The target was a bacterial addiction module antidote protein of the HigA family.

Target sequence: MAPVSHPGRLLKRELAARKLSANRLALDIGVPSGRITDILNGRRSITADTAVRLGRYFGNAPQFWLDLQSQYDIAVIERDKGAEIDRQVRPADAA

Starting nanobody, numbered sequentially along the chain: EVQLVESGGGLVQAGGSLRLSCVASGIIISKTTMAWYRQPPGNERDWVATIVGDATHYADSVKGRFTVSRDNAKNTLYLQMNSLEPEDTATYYCWDLDRDIWGQGTLVTVSS

Predicted complex (target, then binder):
Amino acid sequence: MAPVSHPGRLLKRELAARKLSANRLALDIGVPSGRITDILNGRRSITADTAVRLGRYFGNAPQFWLDLQSQYDIAVIERDKGAEIDRQVRPADAA
Amino acid sequence: EVQLVESGGGLVQAGGSLRLSCVASGIIISKTTMAWYRQPPGNERDWVATIVGDATHYADSVKGRFTVSRDNAKNTLYLQMNSLEPEDTATYYCWDLDRDIWGQGTLVTVSS
């Protein structure tokens, strides 16, 4: 099973590349610093609000951050519940 | 053992093209979130492009000129670089975000 990595890892890389602190990023995008540090440490999801703010700041589409979060969320479910879901779900091809 | 190996770098004239390869071993690259980064001489690594699921995303500086893709049969990530500029000179790295694993890098030099 592939390891699961929170999208905060990429955000941490971006901050390091720009020599930005979590506090500086939080100030620049108008959010509490705890939101940023929690995302960086994998304790908080990137919401649509955060994705839009990050998109404005970094110059990328909000969908970039949401795609990362969605990939992580799916991977966690696959890791934790995948086999159970395979047993419970019948594919729609029968229609 | 998980390993990423970049290749395809070299010297190219401004306006030219190169295709970089990142061959993965010890992992299955499909559905893995992968990225290209580059490190210009004397600078930090900069994000270039990310592939997440079937979606691709690019830094503004390369959008429209670079294309990231993967060939799951060859377990290989690609970066097609067109309309190269001297500012694109850097060592290019592939990154497996899920495992936090980097390749060794491949040098691209774009001369004017």

All structures and effects described here come from computer predictions rather than measurements, and real binding may differ.

## Mutant 1: T33S + L97R

Relative to the starting design, T33S + L97R made the nanobody a poorer predicted binder. In CDR3, L97 had packed against the target's L10 while its backbone hydrogen-bonded to S5 and R9. T33, in CDR1, only grazed the target's L68 and Q71. The mutant had no reliable pose, though an arginine would plausibly be unwelcome between the target's greasy L10 and positive R9.

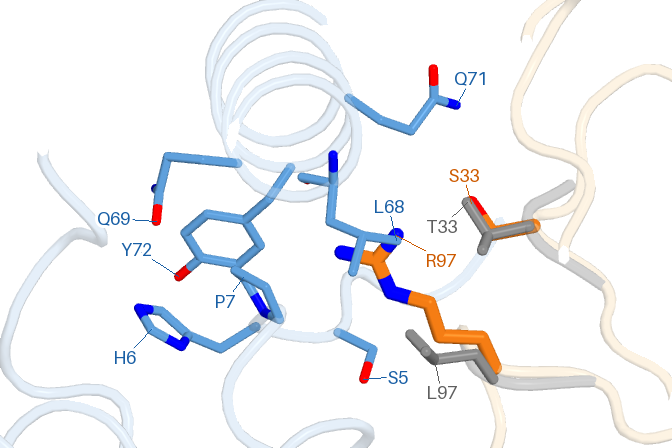
L97R and T33S laid onto the earlier pose near target S5, H6, L68 and Q71, with old side chains gray, new ones orange and target residues blue. Throughout, dashed lines are the polar contacts of just the one model drawn; a bond that most other predictions lack is treated as absent in the text.

## Mutant 2: L97A + D98N

The binder was changed by L97A + D98N, and predicted binding suffered. D98 had made a backbone hydrogen bond to the target's R9, which asparagine could in principle keep. Alanine, however, lacks most of the surface that leucine laid against the target's L10. With no dependable pose, that was only a suspected cause.

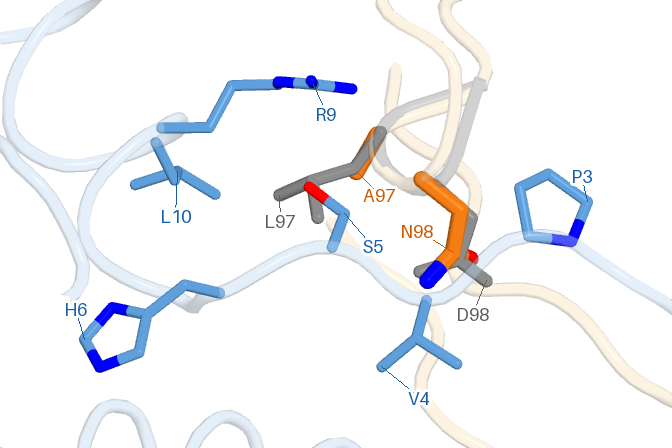
D98N and L97A laid onto the earlier pose beside target S5, R9 and L10.

## Mutant 3: T33V + T50Q + G53F + D98N

Together, T33V + T50Q + G53F + D98N decreased predicted affinity. In CDR2, T50 had rested on the target's F64, and G53 had brushed its Q71. Both became much larger and may have crowded the interface, but the complex was too uncertain to single out any of the four mutations.

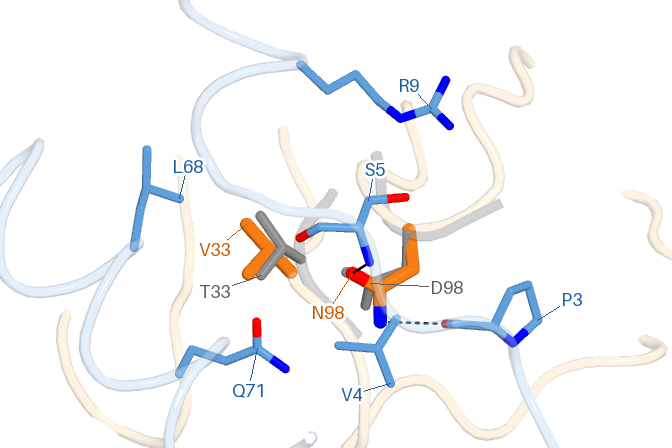
D98N and T33V with target S5, R9, L68 and Q71.

## Mutant 4: L97F + D98E

With L97F + D98E, the complex was expected to form about as readily as before, so the starting design stayed in place. F97 packed on the target's S5, R9 and L10, and the longer E98 lay against its V4 and S5, hydrogen-bonding to the latter. In exchange, the binder lost the backbone bond from position 97 to S5 and the packing of D100 on R9.

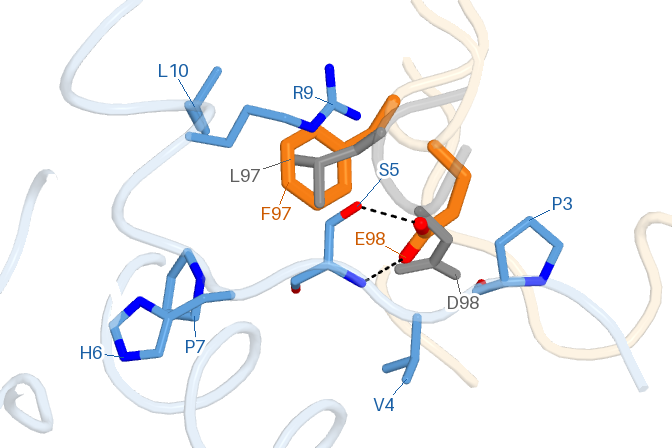
L97F and D98E with target V4, S5, R9 and L10.

## Mutant 5: T33P

The T33P substitution reduced predicted affinity and left no convincing pose. The threonine's faint contact with the target's L68 and Q71 hardly explained this. Proline restricts the backbone and removes its amide hydrogen, so it may have disturbed the shape of CDR1.

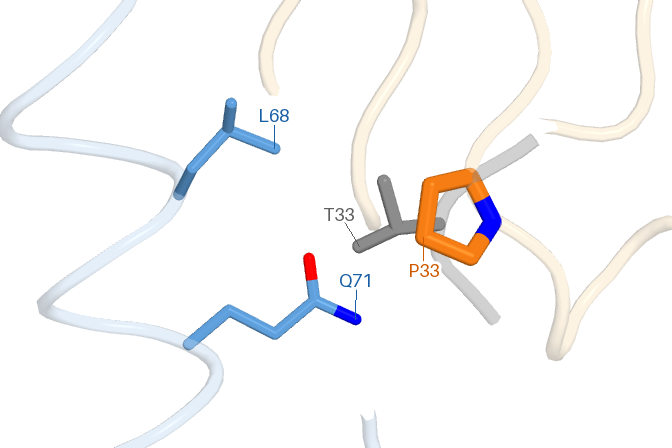
T33P with target L68 and Q71.

## Mutant 6: L97F

On its own, L97F made the nanobody a better predicted binder and became the running best. Where leucine had packed only on the target's L10, the broader ring also covered S5 and R9, and the backbone bond to R9 survived. Nearby, the binder's D98 moved its backbone bond from R9 to S5, and D100 gained a salt bridge with R9, although framework W47 lost its packing on the target's F64.

Mutant 4 differed only in having glutamate at 98, so that residue apparently cancelled the ring's benefit.

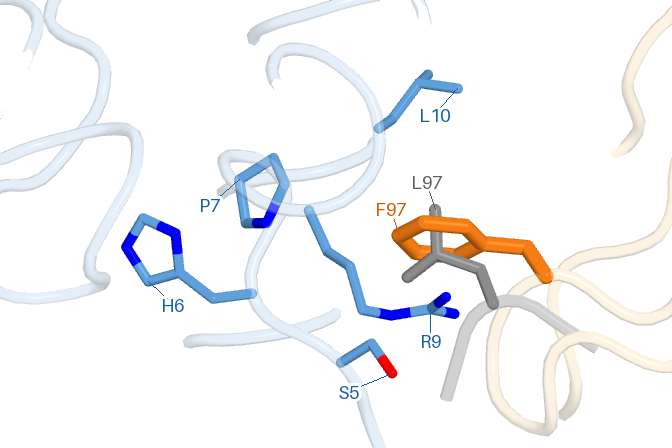
L97F with target S5, H6, P7, R9 and L10.

## Mutant 7: K31I + H57W + F97Y + D100F

The running best received K31I + H57W + F97Y + D100F, and predicted binding was severely impaired. No trustworthy pose emerged. The binder's K31 had bonded through its backbone to the target's Q71, H57 had hydrogen-bonded to its D67, and D100 had paired with its R9. Phenylalanine cannot form that salt bridge, but this was only one possible cause.

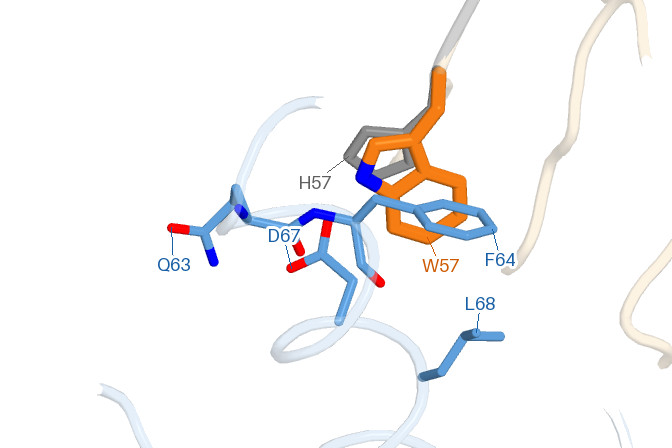
H57W laid onto the earlier pose near target Q63, F64, D67 and L68.

## Mutant 8: D98F + D100T

Within CDR3, the D98F + D100T change sharply decreased predicted affinity. D98 had contacted the target's V4 and S5, and D100 had formed the salt bridge with its R9. The mutant could not be placed with confidence, perhaps because both negative charges were gone from beside that arginine.

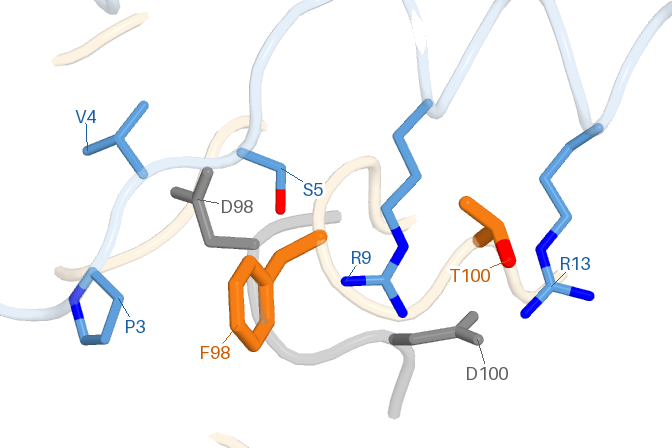
D98F and D100T with target V4, S5, R9 and R13.

## Mutant 9: F97S

With F97S, the complex was expected to form less readily, and its pose was uncertain. A small, polar serine could hardly cover the target's S5, R9 and L10 as the ring had. This lone mutation suggested that the side chain at 97 mattered, beyond its backbone hydrogen bond.

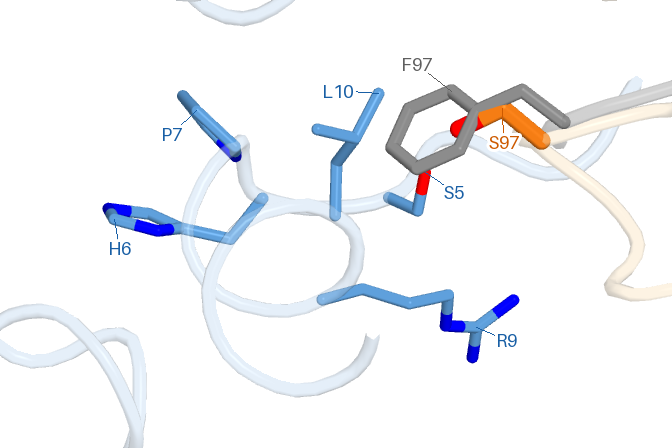
F97S with target S5, R9 and L10.

## Mutant 10: K31R + F97Y + D98S + D100S

The K31R + F97Y + D98S + D100S substitutions greatly reduced predicted affinity, with no settled pose. They removed both acids near the target's R9 and added a hydroxyl to the ring that had packed on its L10. As in mutants 7 and 8, the binder's D100 was lost, but never alone, so its importance remained an inference.

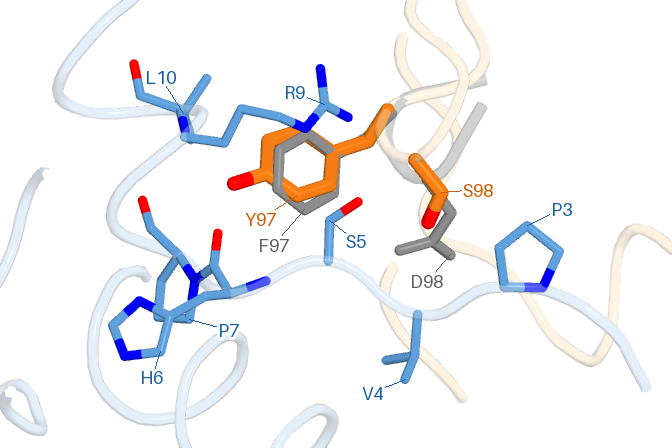
F97Y and D98S laid onto the earlier pose near target V4, S5, R9 and L10.

## Mutant 11: G53D + F97D

Relative to the running best, G53D + F97D made the nanobody a far poorer predicted binder, lacking a credible pose. G53 had only skimmed the target's Q71, whereas F97 had packed on its S5, R9 and L10. An aspartate at 97 might seem a natural partner for R9, but it would also put a charge against a leucine.

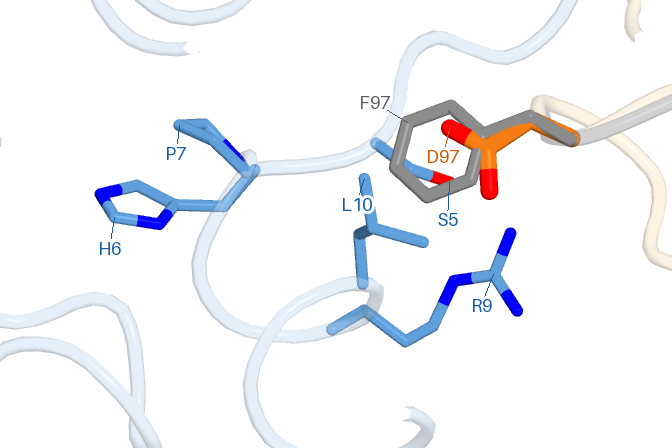
F97D laid onto the earlier pose beside target S5, R9 and L10.

## Mutant 12: T33V + A55H + H57D + R99F

The binder was changed by T33V + A55H + H57D + R99F, and predicted binding was enhanced, making this the running best. The pose shifted. In CDR2, A55 had scarcely reached the target's D67, but H55 packed on its A61, Q63 and F64. D57 gave up histidine's hydrogen bond to the target's D67 for a salt bridge with R18 and a hydrogen bond to N60, despite lying near the like-charged E14.

In CDR3, F99 packed on the target's A2 as well as P3, a nonpolar patch suited to a ring, while V33 stayed marginal. Framework Y37 gained a hydrogen bond to the target's R13, and W47 packed on its E14 and A17. Meanwhile, the binder's D98 lost its bonds to S5, and V52 left Q71. No single mutation could be credited.

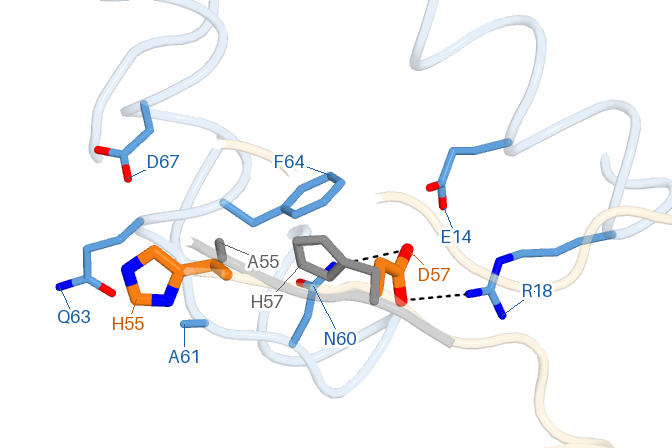
H57D and A55H, with the old binder laid onto the new pose, near target R18, N60, Q63, F64 and D67.

## Mutant 13: F97E

The F97E change steeply decreased predicted affinity and gave no reliable pose. Echoing the aspartate in mutant 11, glutamate replaced the ring that had covered the target's S5, R9 and L10. Any attraction to R9 apparently could not make up for the lost hydrophobic packing.

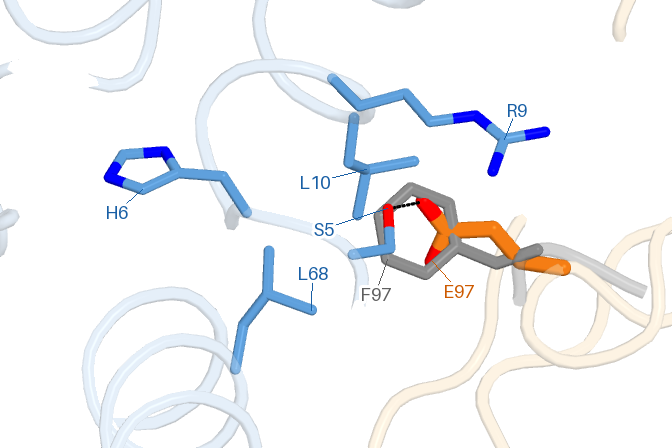
F97E with target S5, R9 and L10.

## Mutant 14: Y58D + D98N

With Y58D + D98N, the complex was expected to form more readily, and both mutations joined the running best. Position 58 only grazed the target's R18 before and after, and N98, like the aspartate it replaced, lightly touched the target's N-terminal stretch. The binder's D57 gained packing on the target's E14. An extra acid near R18 may have helped, but the contacts did not clearly explain the gain.

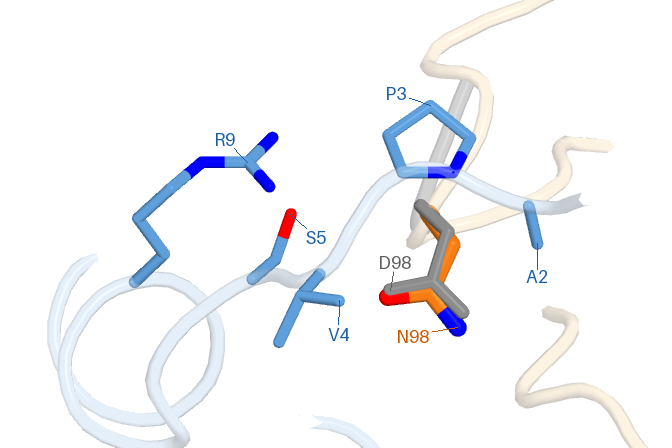
D98N with target A2, P3, V4 and S5.

## Mutant 15: V33I + W95Y + F97W + N98K

The V33I + W95Y + F97W + N98K substitutions strongly reduced predicted affinity, leaving the pose unresolved. The binder's W95 had packed on the target's L10 and R13, and F97 had shared L10 with it. Resizing both rings may have spoiled that fit, and lysine added positive charge to a loop facing the target's R9.

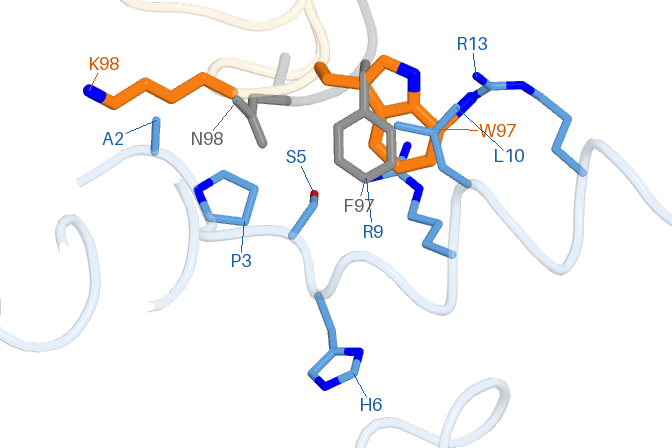
F97W and N98K with target P3, S5, R9, L10 and R13.

## Mutant 16: V52W

Relative to the running best, V52W made the nanobody a much poorer predicted binder. This CDR2 valine had nestled against F64, D67 and L68 on a target helix. No dependable pose was found for tryptophan, which was probably too large for the space.

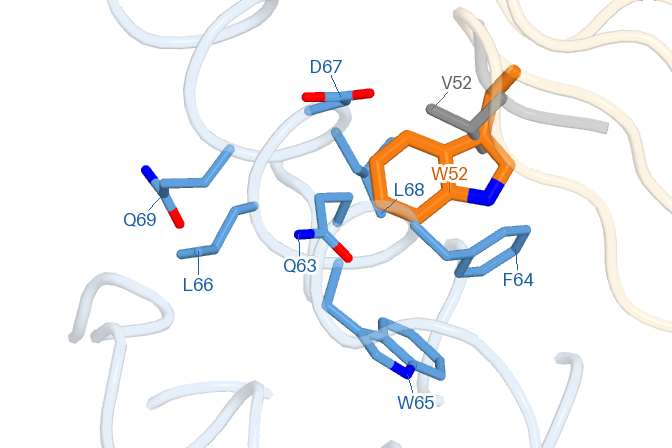
V52W laid onto the earlier pose near target F64, D67 and L68.

## Mutant 17: T50F + F99L

The binder was changed by T50F + F99L, and predicted binding fell markedly. F50 kept threonine's contacts with the target's L10 and F64 and added E14, while L99 still packed on its A2 and P3. However, the binder's W95 lost L10 and its D57 lost packing on E14. The new ring may have displaced its neighbours, though the smaller side chain at 99 could also have contributed.

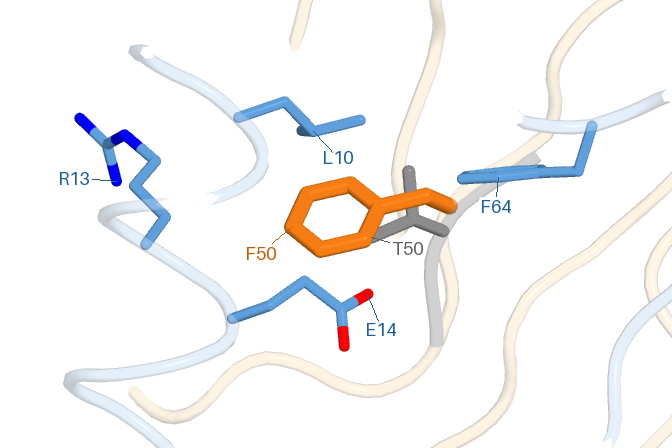
T50F with target L10, R13, E14 and F64.

## Mutant 18: V52Y + H55W

Within CDR2, the V52Y + H55W change greatly decreased predicted affinity. Y52 hydrogen-bonded to the target's D67 but lost L68, and W55 traded the target's A61 and Q63 for N60. Both still touched F64. The binder's V33 and N98 gained packing, but W47 and D57 lost theirs on the target's E14, as did T50 on L10. As with V52W, added bulk seemed to spoil the fit.

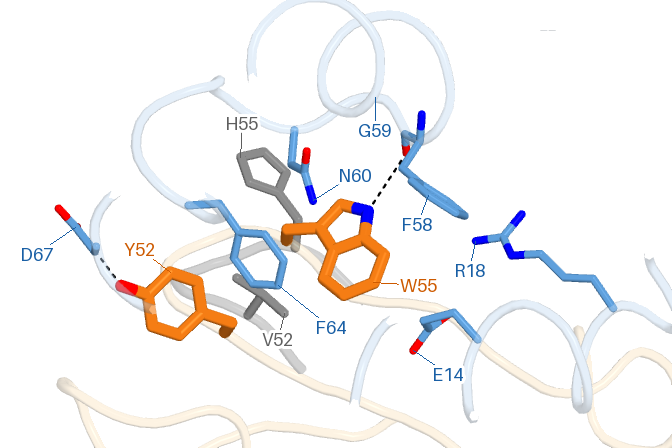
H55W and V52Y, with the old binder laid onto the new pose, near target N60, F64 and D67.

## Mutant 19: D57Y

With D57Y, the complex was expected to form far less readily. Tyrosine packed on the target's A61, Q63 and F64 and hydrogen-bonded to D67, but the links to R18 and N60 disappeared. The binder's Y37 also lost its bond to the target's R13, and W47 came off E14 and A17. A few new contacts elsewhere did not compensate, suggesting that the aspartate had helped anchor the pose.

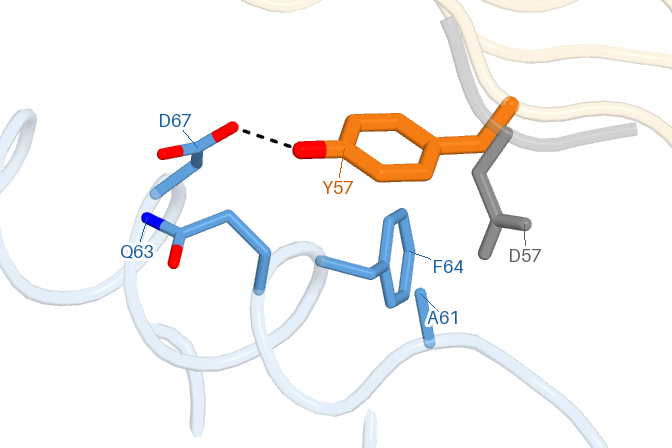
D57Y, with the old binder laid onto the new pose, near target A61, Q63, F64 and D67.

## What the target wants

Mutant 14 was the overall best, carrying T33V + A55H + H57D + Y58D + L97F + D98N + R99F. Its predicted binding was far better than the starting design's, and its interface was modelled with moderate confidence.

Final sequence: EVQLVESGGGLVQAGGSLRLSCVASGIIISKTVMAWYRQPPGNERDWVATIVGDHTDDADSVKGRFTVSRDNAKNTLYLQMNSLEPEDTATYYCWDFNFDIWGQGTLVTVSS

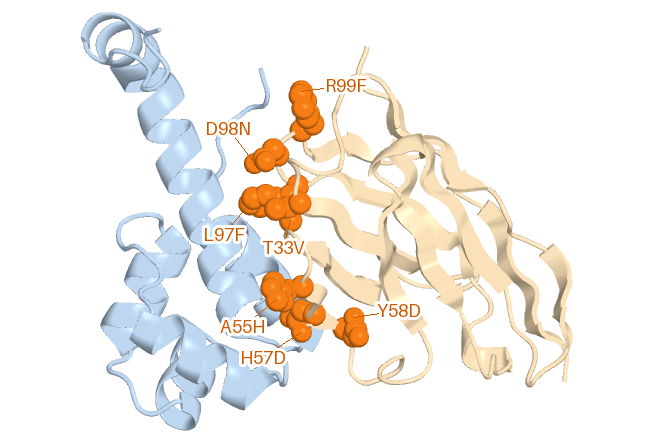
The whole final complex, with the target pale blue, the binder pale orange and side chains that differ from the start as orange spheres.

In CDR3, the predictions favored phenylalanine at 97, covering the target's S5, R9 and L10. The binder's W95 lay on L10 and R13, and its F99 on A2 and P3, though neither was tested alone. Every mutant that replaced the binder's D100 fared badly, always alongside other mutations.

In CDR2, they favored compact side chains at 50 and 52 against the target's L10, F64 and L68, with histidine at 55 also on F64. A short acid at 57 reached the target's R18 and N60. From the framework, Y37 hydrogen-bonded to the target's R13, W47 packed on its E14, A17 and R18, and K63 bonded to the backbone of its F58.

The predictions argued against small polar or acidic residues at binder position 97, proline at 33, and large rings at 52, 57 and probably 50. Added bulk in CDR2 could win a new contact while costing the ones around it.